# Nanobody design against a Chloroflexota AAA family ATPase

The target is an AAA family ATPase from Chloroflexota, possibly a single domain of the full protein.

Target sequence: MDSPLISIVGPCSAGKSELARRLRAVGYRVKEVRQEHSGIPTLWRRFSSPDCLIYLDVDLQSAAQREGLEKPSSWWVEEREVRLVHAREHADLYIDTSALTPAEIFERALEFLDTEVTERNKKFHHRGH

Starting nanobody (VHH): DVQLVESGGGSVQAGGSLRLSCAASGRTFSNYVMAWFRQAPGKEREFVVAILWGSGITSYADSVKGRFTISVDNAKDTVYLQMNSLKPEDTAVYYCAAAEIDDDGDFLWPYWGLGTQVTVSS

Structure prediction before any mutation:
């Protein structure tokens, strides 16, 4: 396994694609999982075993504003409360993006991943005797 | 007007060490991500390591973890890459790159140095 596999899930308009691009630019292997569009609650782990699952959340009002709508849609409620529940419960990192910029989301993700990679490296060196 | 100037490249035998420098100028860099990339003959450019200048958070490619260390010197606006336990497969032109962390676009690397050659012989 060369690089850790990072999977990103979350509702539409939470900033998944922007985070994925930024993490890839600094060398992470990243998969965006369309969990919010799936009737399979465990899609995020069905075809891969991610080393880290990042859940990006956004409140319904912020999601509506980002889409140019005056009120939240009922399918965004289904995304968050039905399709994404399993992934949210298993996330290694949860970020509420409602009041965050793409740069702030990136920095939080990097800070977590730097700590997680450091801990994996300590375990890896210890086990690799 | 960001300028990045690499130095410190050269030839070394396998197992040896080199230290690359990237002198940065033209901006205050505290809100920048700085990175080293490399390109071997006939291969695509590949990511080596990055550091967030302000926070010191780093990200290393697996192939260099434990052997390479990135650091910054705020007083000199300089990024360093300490390369230890060098292998022939580390032979490449090494490039310094920079980007603002607040870039709203596709987050591409807009600023590059001209590169410095590293050659590792067996």
């Amino acid at each position: 396994m060369d690089s850790p596999l990072i999977s990103i899930v979350g509702p539409c308009s939470a900033g998944k694609s922007e985070l994925a691009r930024r993490l890839r630019a600094v060398g992470y292997r990243v998969k965006e999982v369309r969990q919010e569009h799936s009737g399979i609650p465990t899609l995020w782990r069905r075809f891969s075993s991610p080393d880290c699952l990042i859940y990006l959340d956004v409140d319904l009002q912020s999601a509506a504003q980002r889409e140019g709508l005056e009120k939240p849609s009922s399918w965004w409620v289904e995304e968050r409360e039905v399709r994404l529940v399993h992934a949210r419960e298993h996330a290694d990192l949860y970020i509420d993006t409602s009041a965050l910029t793409p740069a702030e989301i990136f920095e939080r993700a990097l800070e977590f991943l730097d700590t997680e990679v450091t801990e994996r490296n300590k375990k890896f060196h210890h086990r690799g005797h | 007007d960001v300028q990045l100037v690499e130095s410190g490249g050269g030839s070394v035998q396998a197992g040896g060490s080199l230290r690359l420098s990237c002198a940065a100028s033209g901006r205050t860099f505290s809100n920048y991500v700085m990175a080293w990339f490399r390109q071997a003959p006939g291969k695509e450019r590949e990511f080596v390591v990055a550091i967030l200048w302000g926070s010191g958070i780093t990200s290393y490619a697996d192939s260099v973890k434990g052997r390479f260390t990135i650091s910054v010197d705020n007083a000199k606006d300089t990024v360093y890459l300490q390369m230890n336990s060098l292998k022939p497969e580390d032979t490449a032109v090494y490039y310094c790159a920079a980007a603002e962390i607040d870039d709203d676009g596709d987050f591409l690397w807009p600023y590059w140095g001209l590169g410095t050659q590293v050659t590792v012989s067996s």

The site spans two helical stretches of the target. One carries R21, R22, A25 and V26 and leads into a loop at G27 and Y28. The other presents A103, F106, E107, L110, E111 and D114, and the N-terminal loop around S3 borders the site. The nanobody meets this surface with CDR2, CDR3 and framework residues F47 and D62. Numbering is sequential along each chain and follows no antibody scheme.

Nothing here comes from a binding experiment: every structure and outcome is computed. Each mutant is compared with the parent sequence, meaning the best design so far, and its changes are kept only if it ranks better.

## CDR3 and CDR2 along the target helices

The first mutant combines G105E and W109F in CDR3 and ranks worse. In the parent sequence, binder G105 only grazes target E18, while binder W109 rests on target A25. The mutant cannot be placed reliably on the target. A glutamate near E18 may be repelled, and the loop may need glycine's flexibility, but the smaller ring at 109 could also be responsible.

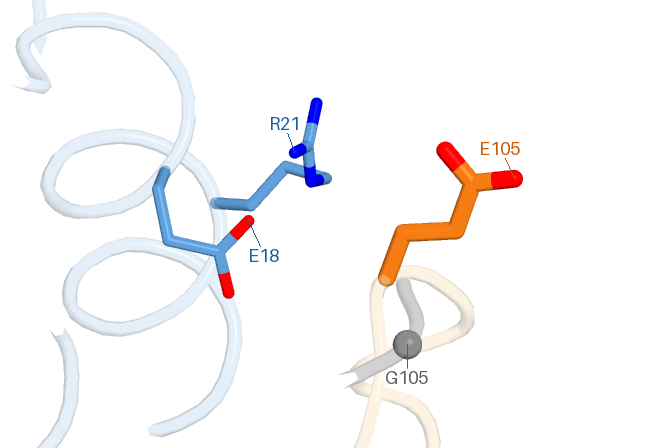
G105E near target E18 and R21, with the mutant laid onto the parent's pose and the old side chain in gray, the new one in orange and target residues in blue. Only one of the repeated predictions is pictured each time, with dashes for its possible hydrogen bonds; the discussion ignores those that don't recur across predictions.

With I57L in CDR2 and F107W in CDR3, computed binding goes up. Binder L57 keeps isoleucine's contacts with target L110 and E111 but leaves D114. Binder W107 still lies against target R22 and A25, and its larger ring also reaches target F106. Bridging the helices may help, as may leucine's different shape. Both changes enter the parent sequence.

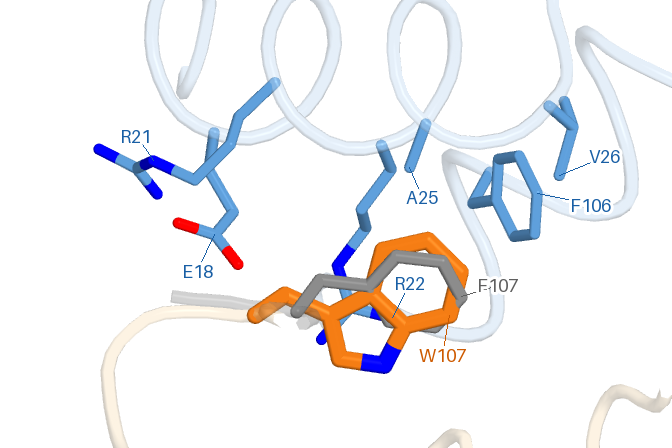
F107W with target R21, R22, A25, V26 and F106.

Pairing L52N in CDR2 with the reversal W107F brings a large predicted loss. Binder L52 normally sits against target F106, E107 and L110, a largely hydrophobic patch that a polar asparagine probably suits poorly. The tryptophan that reaches target F106 is gone too, and without a dependable model of the complex the new contacts are unknown.

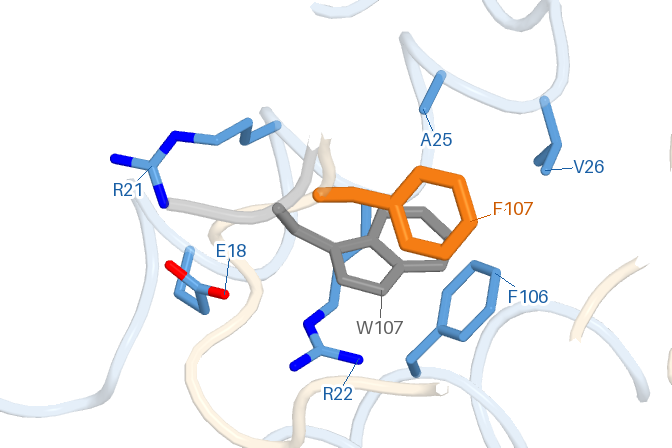
W107F laid onto the parent's pose, near target R22, A25 and F106.

## CDR2 and CDR3 around target V26 and L110

The mutant carrying S59R in CDR2 and W109Y ranks about the same, so neither change is kept. Binder S59 touches target V26 and hydrogen-bonds to its backbone. Arginine here lacks that bond but lies against both V26 and Y28, while binder D62 loses its hydrogen bond to target S3. Binder Y109 reproduces tryptophan's packing and backbone hydrogen bond at target A25. The gains and losses may cancel.

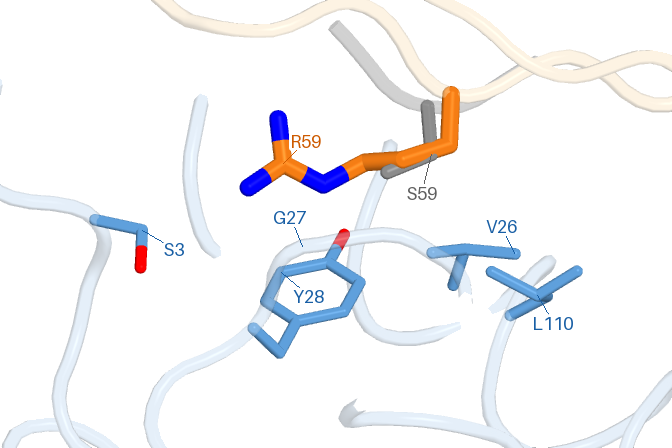
S59R among target S3, V26, G27 and Y28.

L52R, L57I and the CDR3 change D103F together are predicted to impair binding severely. In the parent sequence, the two binder leucines cover target F106, E107, L110 and E111, while binder D103 just brushes target R22. No reliable pose emerges for the mutant. A long, charged arginine on the hydrophobic patch is a plausible cause, though the other changes may contribute.

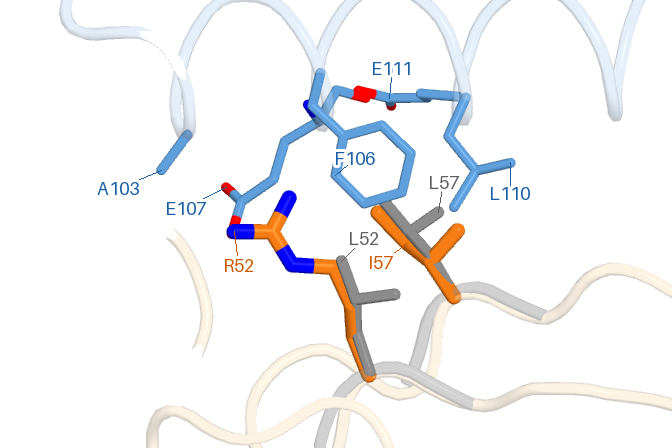
L52R and L57I laid onto the parent's pose, beside target F106, E107, L110 and E111.

S59R, W107F and the CDR3 change P110Q give a predicted gain. This time binder R59 hydrogen-bonds to the backbone of both target V26 and G27 and lies against V26 and Y28. Arginine's reach and multiple donors suit the carbonyls typically exposed where a helix ends. Binder F107 gives up target F106 and touches R21 alongside R22 and A25. Binder Q110 makes no lasting contact, and binder D62 again loses target S3. The richer bonding at 59 may explain the gain, but no change is tested alone. All three are carried forward.

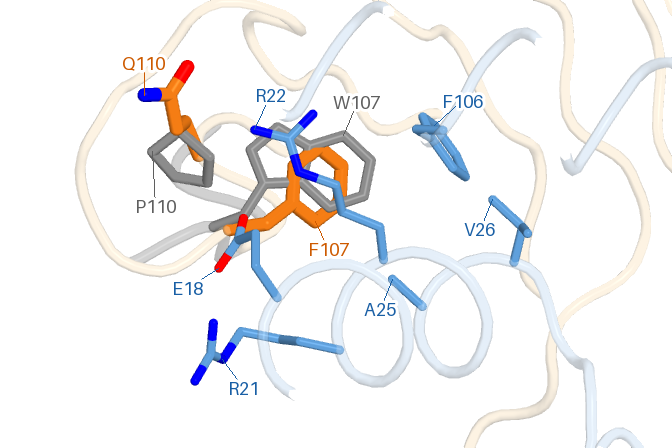
W107F and P110Q, with target R21, R22, A25 and F106.

Computed binding goes down sharply with L52S, R59K and D103E. The mutant has no trustworthy pose, so only the old contacts offer clues. Serine is probably too small and polar to replace binder L52 against target E107 and L110. Lysine keeps the charge of binder R59 but may not span the backbone of target V26 and G27. Binder D103 bonds to target R22 through its backbone, which a new side chain could disturb indirectly.

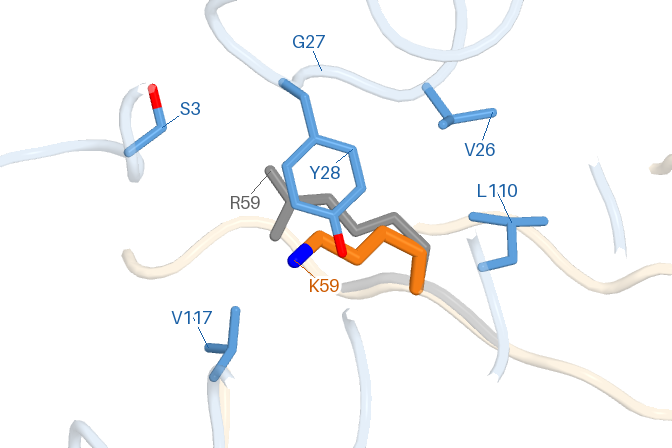
R59K laid onto the parent's pose, near target V26, G27 and Y28.

A mutant with L57G and W109F ranks far worse. Glycine removes the side chain that now lies on target E107 and E111, and it may loosen CDR2. Phenylalanine lacks the ring donor with which binder W109 can bond to the backbone of target A25. Either loss could explain why the complex cannot be modelled with confidence.

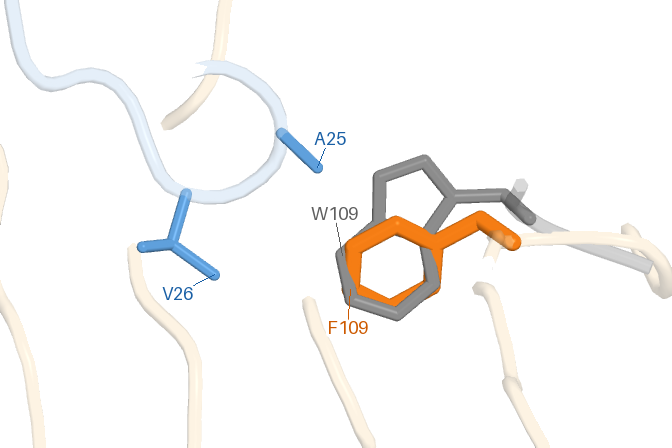
W109F laid onto the parent's pose, beside target A25 and V26.

## The R21 to A25 face and the neighbouring F106 patch

L52F with the CDR3 change D106E is predicted to impair binding. Binder F52 touches target F106 and L110, where leucine touches E107 and L110. Binder E106 keeps aspartate's packing and salt bridge with target R21 and no longer sits close to the like charge of target E18, which looks harmless. However, binder I101 loses its backbone bond to target R22 and its packing on target F106 and E107. The bulkier ring at 52 may be displacing CDR3.

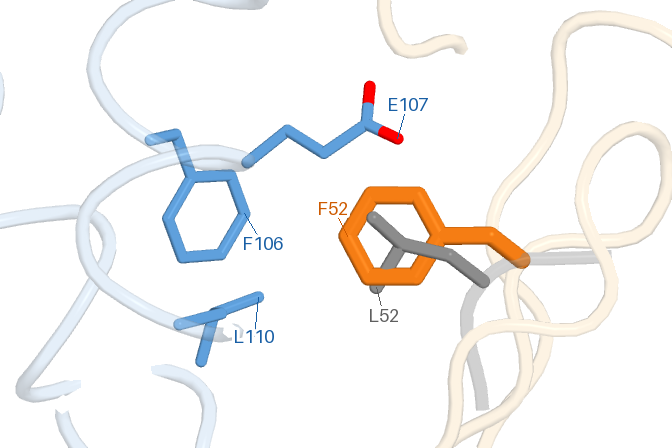
L52F against target F106, E107 and L110.

Changing CDR3 with D102N, D106T and W109Q produces a large predicted loss. Binder D102 has only marginal contact with target A103, so the other changes are likelier causes. Threonine cannot keep the salt bridge from binder D106 to target R21, and glutamine offers no ring to lay on target A25. This remains inference, since the mutant yields no reliable pose.

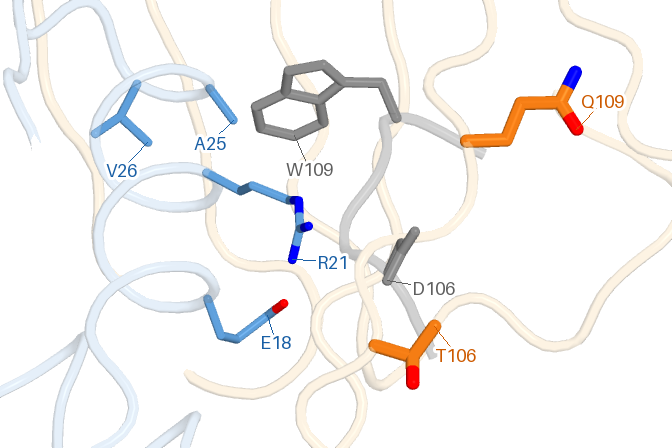
D106T and W109Q, with target E18, R21, A25 and V26.

A99I and W109Y, both in CDR3, rank better and join the parent sequence. Binder Y109 holds target A25 by packing and a backbone hydrogen bond, as tryptophan does, and binder L52 regains target F106. Neither alanine nor isoleucine at 99 makes steady contact with the target, so the contacts explain little. Because the earlier mutant containing W109Y is neutral, I99 may be helping by supporting the loop from within.

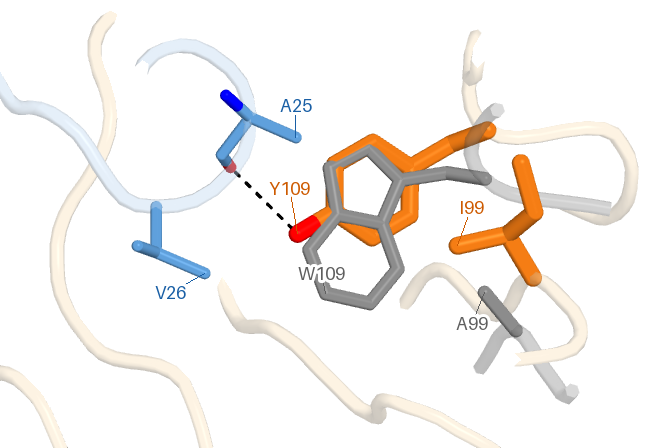
W109Y and A99I, with target A25 and V26.

With A50V in CDR2 and I101S in CDR3, computed binding goes down. Binder V50 touches target V26 just as alanine does. Binder S101 keeps the backbone bond to target R22 but loses isoleucine's packing on target A103, F106 and E107. That missing hydrophobic cover is the likely cost, and new contacts from binder R59 to target G27 and Y28 evidently do not make up for it.

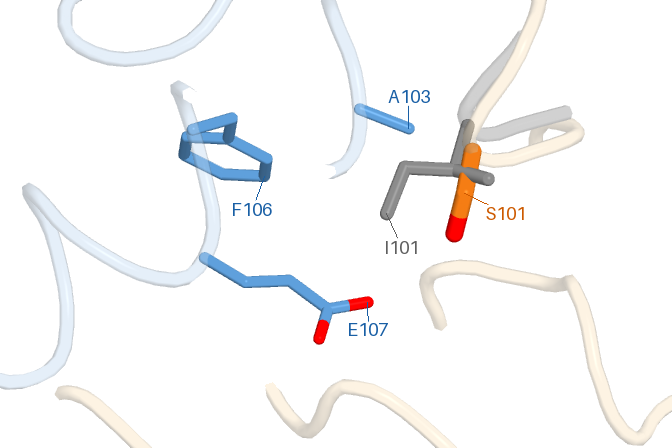
I101S beside target A103, F106 and E107.

## CDR2 from the Y28 loop to the F106 helix

Restoring the starting residues through L57I, R59S and I99A ranks far worse. Binder I57 touches target L110 and E111 in place of E107 and E111. Binder S59 holds only target V26, giving up G27 and Y28, and position 99 still has no steady contact. Binder D62 recovers its bond to target S3, while binder F107 loses target R21. L57, R59 and I99 appear to matter as a group, although their shares are unresolved.

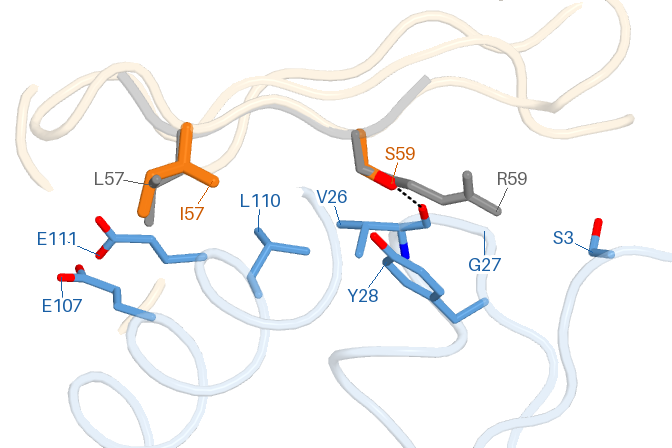
R59S and L57I, with target V26, G27, Y28, E107, L110 and E111.

L52F combined with Y109W gives a predicted loss. Both positions keep their partners: target F106, E107 and L110 for binder 52, and target A25 for binder 109. Elsewhere, binder L57 shifts from target E107 to L110, and binder F107 gains target F106. Binder A50 leaves target V26, and binder I101 again loses its bond to target R22. These shifts suggest that fitting the larger rings unsettles their neighbours.

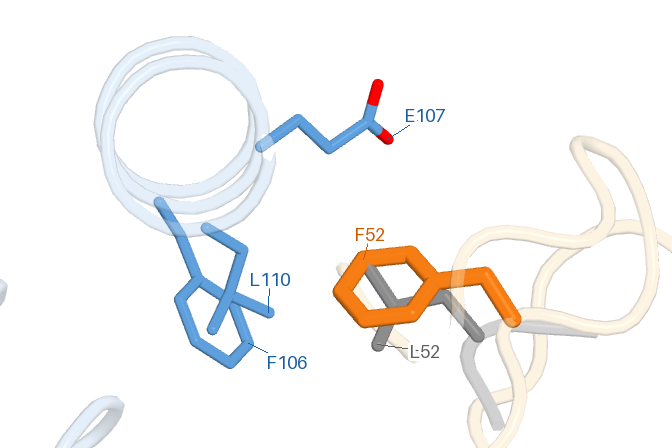
L52F with target F106, E107 and L110.

The mutant with L52F and R59N ranks worse. Binder F52 retains only target E107. The shorter binder N59 bonds to the backbone of target V26 and touches Y28, but loses the G27 bond and the packing on V26. Binder L57 slides from target E107 to L110 and D114, binder F107 leaves target R21, and binder D62 nears the like charge of target D2. The bond from binder I101 to target R22 disappears, as in every L52F mutant, which points to phenylalanine as a shared cause.

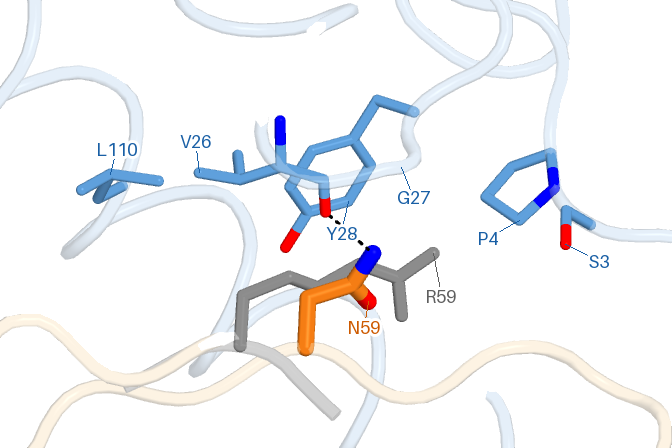
R59N near target S3, V26, G27 and Y28.

## The whole interface

The best design is the parent sequence established by A99I and W109Y. It differs from the start by I57L, S59R, A99I, W109Y and P110Q and ranks far better, with an interface predicted at moderate confidence.

Final nanobody: DVQLVESGGGSVQAGGSLRLSCAASGRTFSNYVMAWFRQAPGKEREFVVAILWGSGLTRYADSVKGRFTISVDNAKDTVYLQMNSLKPEDTAVYYCAAIEIDDDGDFLYQYWGLGTQVTVSS

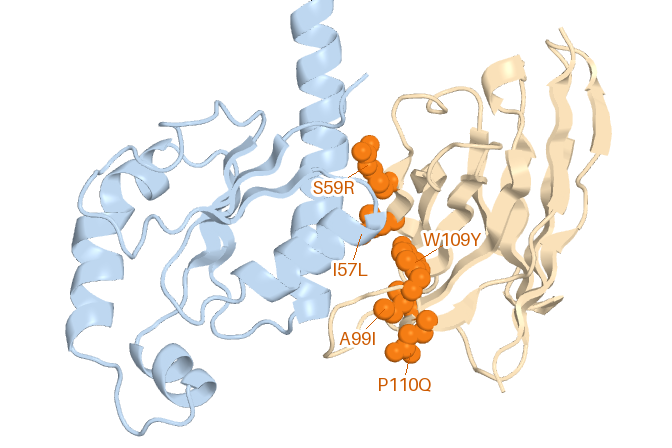
The final complex, with the target in pale blue, the binder in pale orange and side chains that differ from the start as orange spheres.

The predictions favor medium-sized aliphatic side chains against the target helix running from A103 to E111: leucine at binder 52 and 57 and isoleucine at 101. Around target A25 to Y28 they favor side chains that both pack and donate hydrogen bonds to the backbone, namely arginine at binder 59 and tyrosine at 109, where tryptophan makes the same contacts. Binder F47 and A50 cover target V26, an aromatic ring at binder 107 lies on target R21, R22 and A25, and the CDR3 backbone at 101, 103 and 105 bonds to the two target arginines. Binder I99 may add indirect support.

The changes to avoid are those that accompany predicted losses: polar, charged or aromatic residues at binder 52, glycine at 57, shorter replacements for R59, serine at 101, glutamate at 105, loss of the acid at 106, and phenylalanine or glutamine at 109. Since every mutant carries several changes, the recurring patterns, especially the preference for leucine at 52, are the best supported.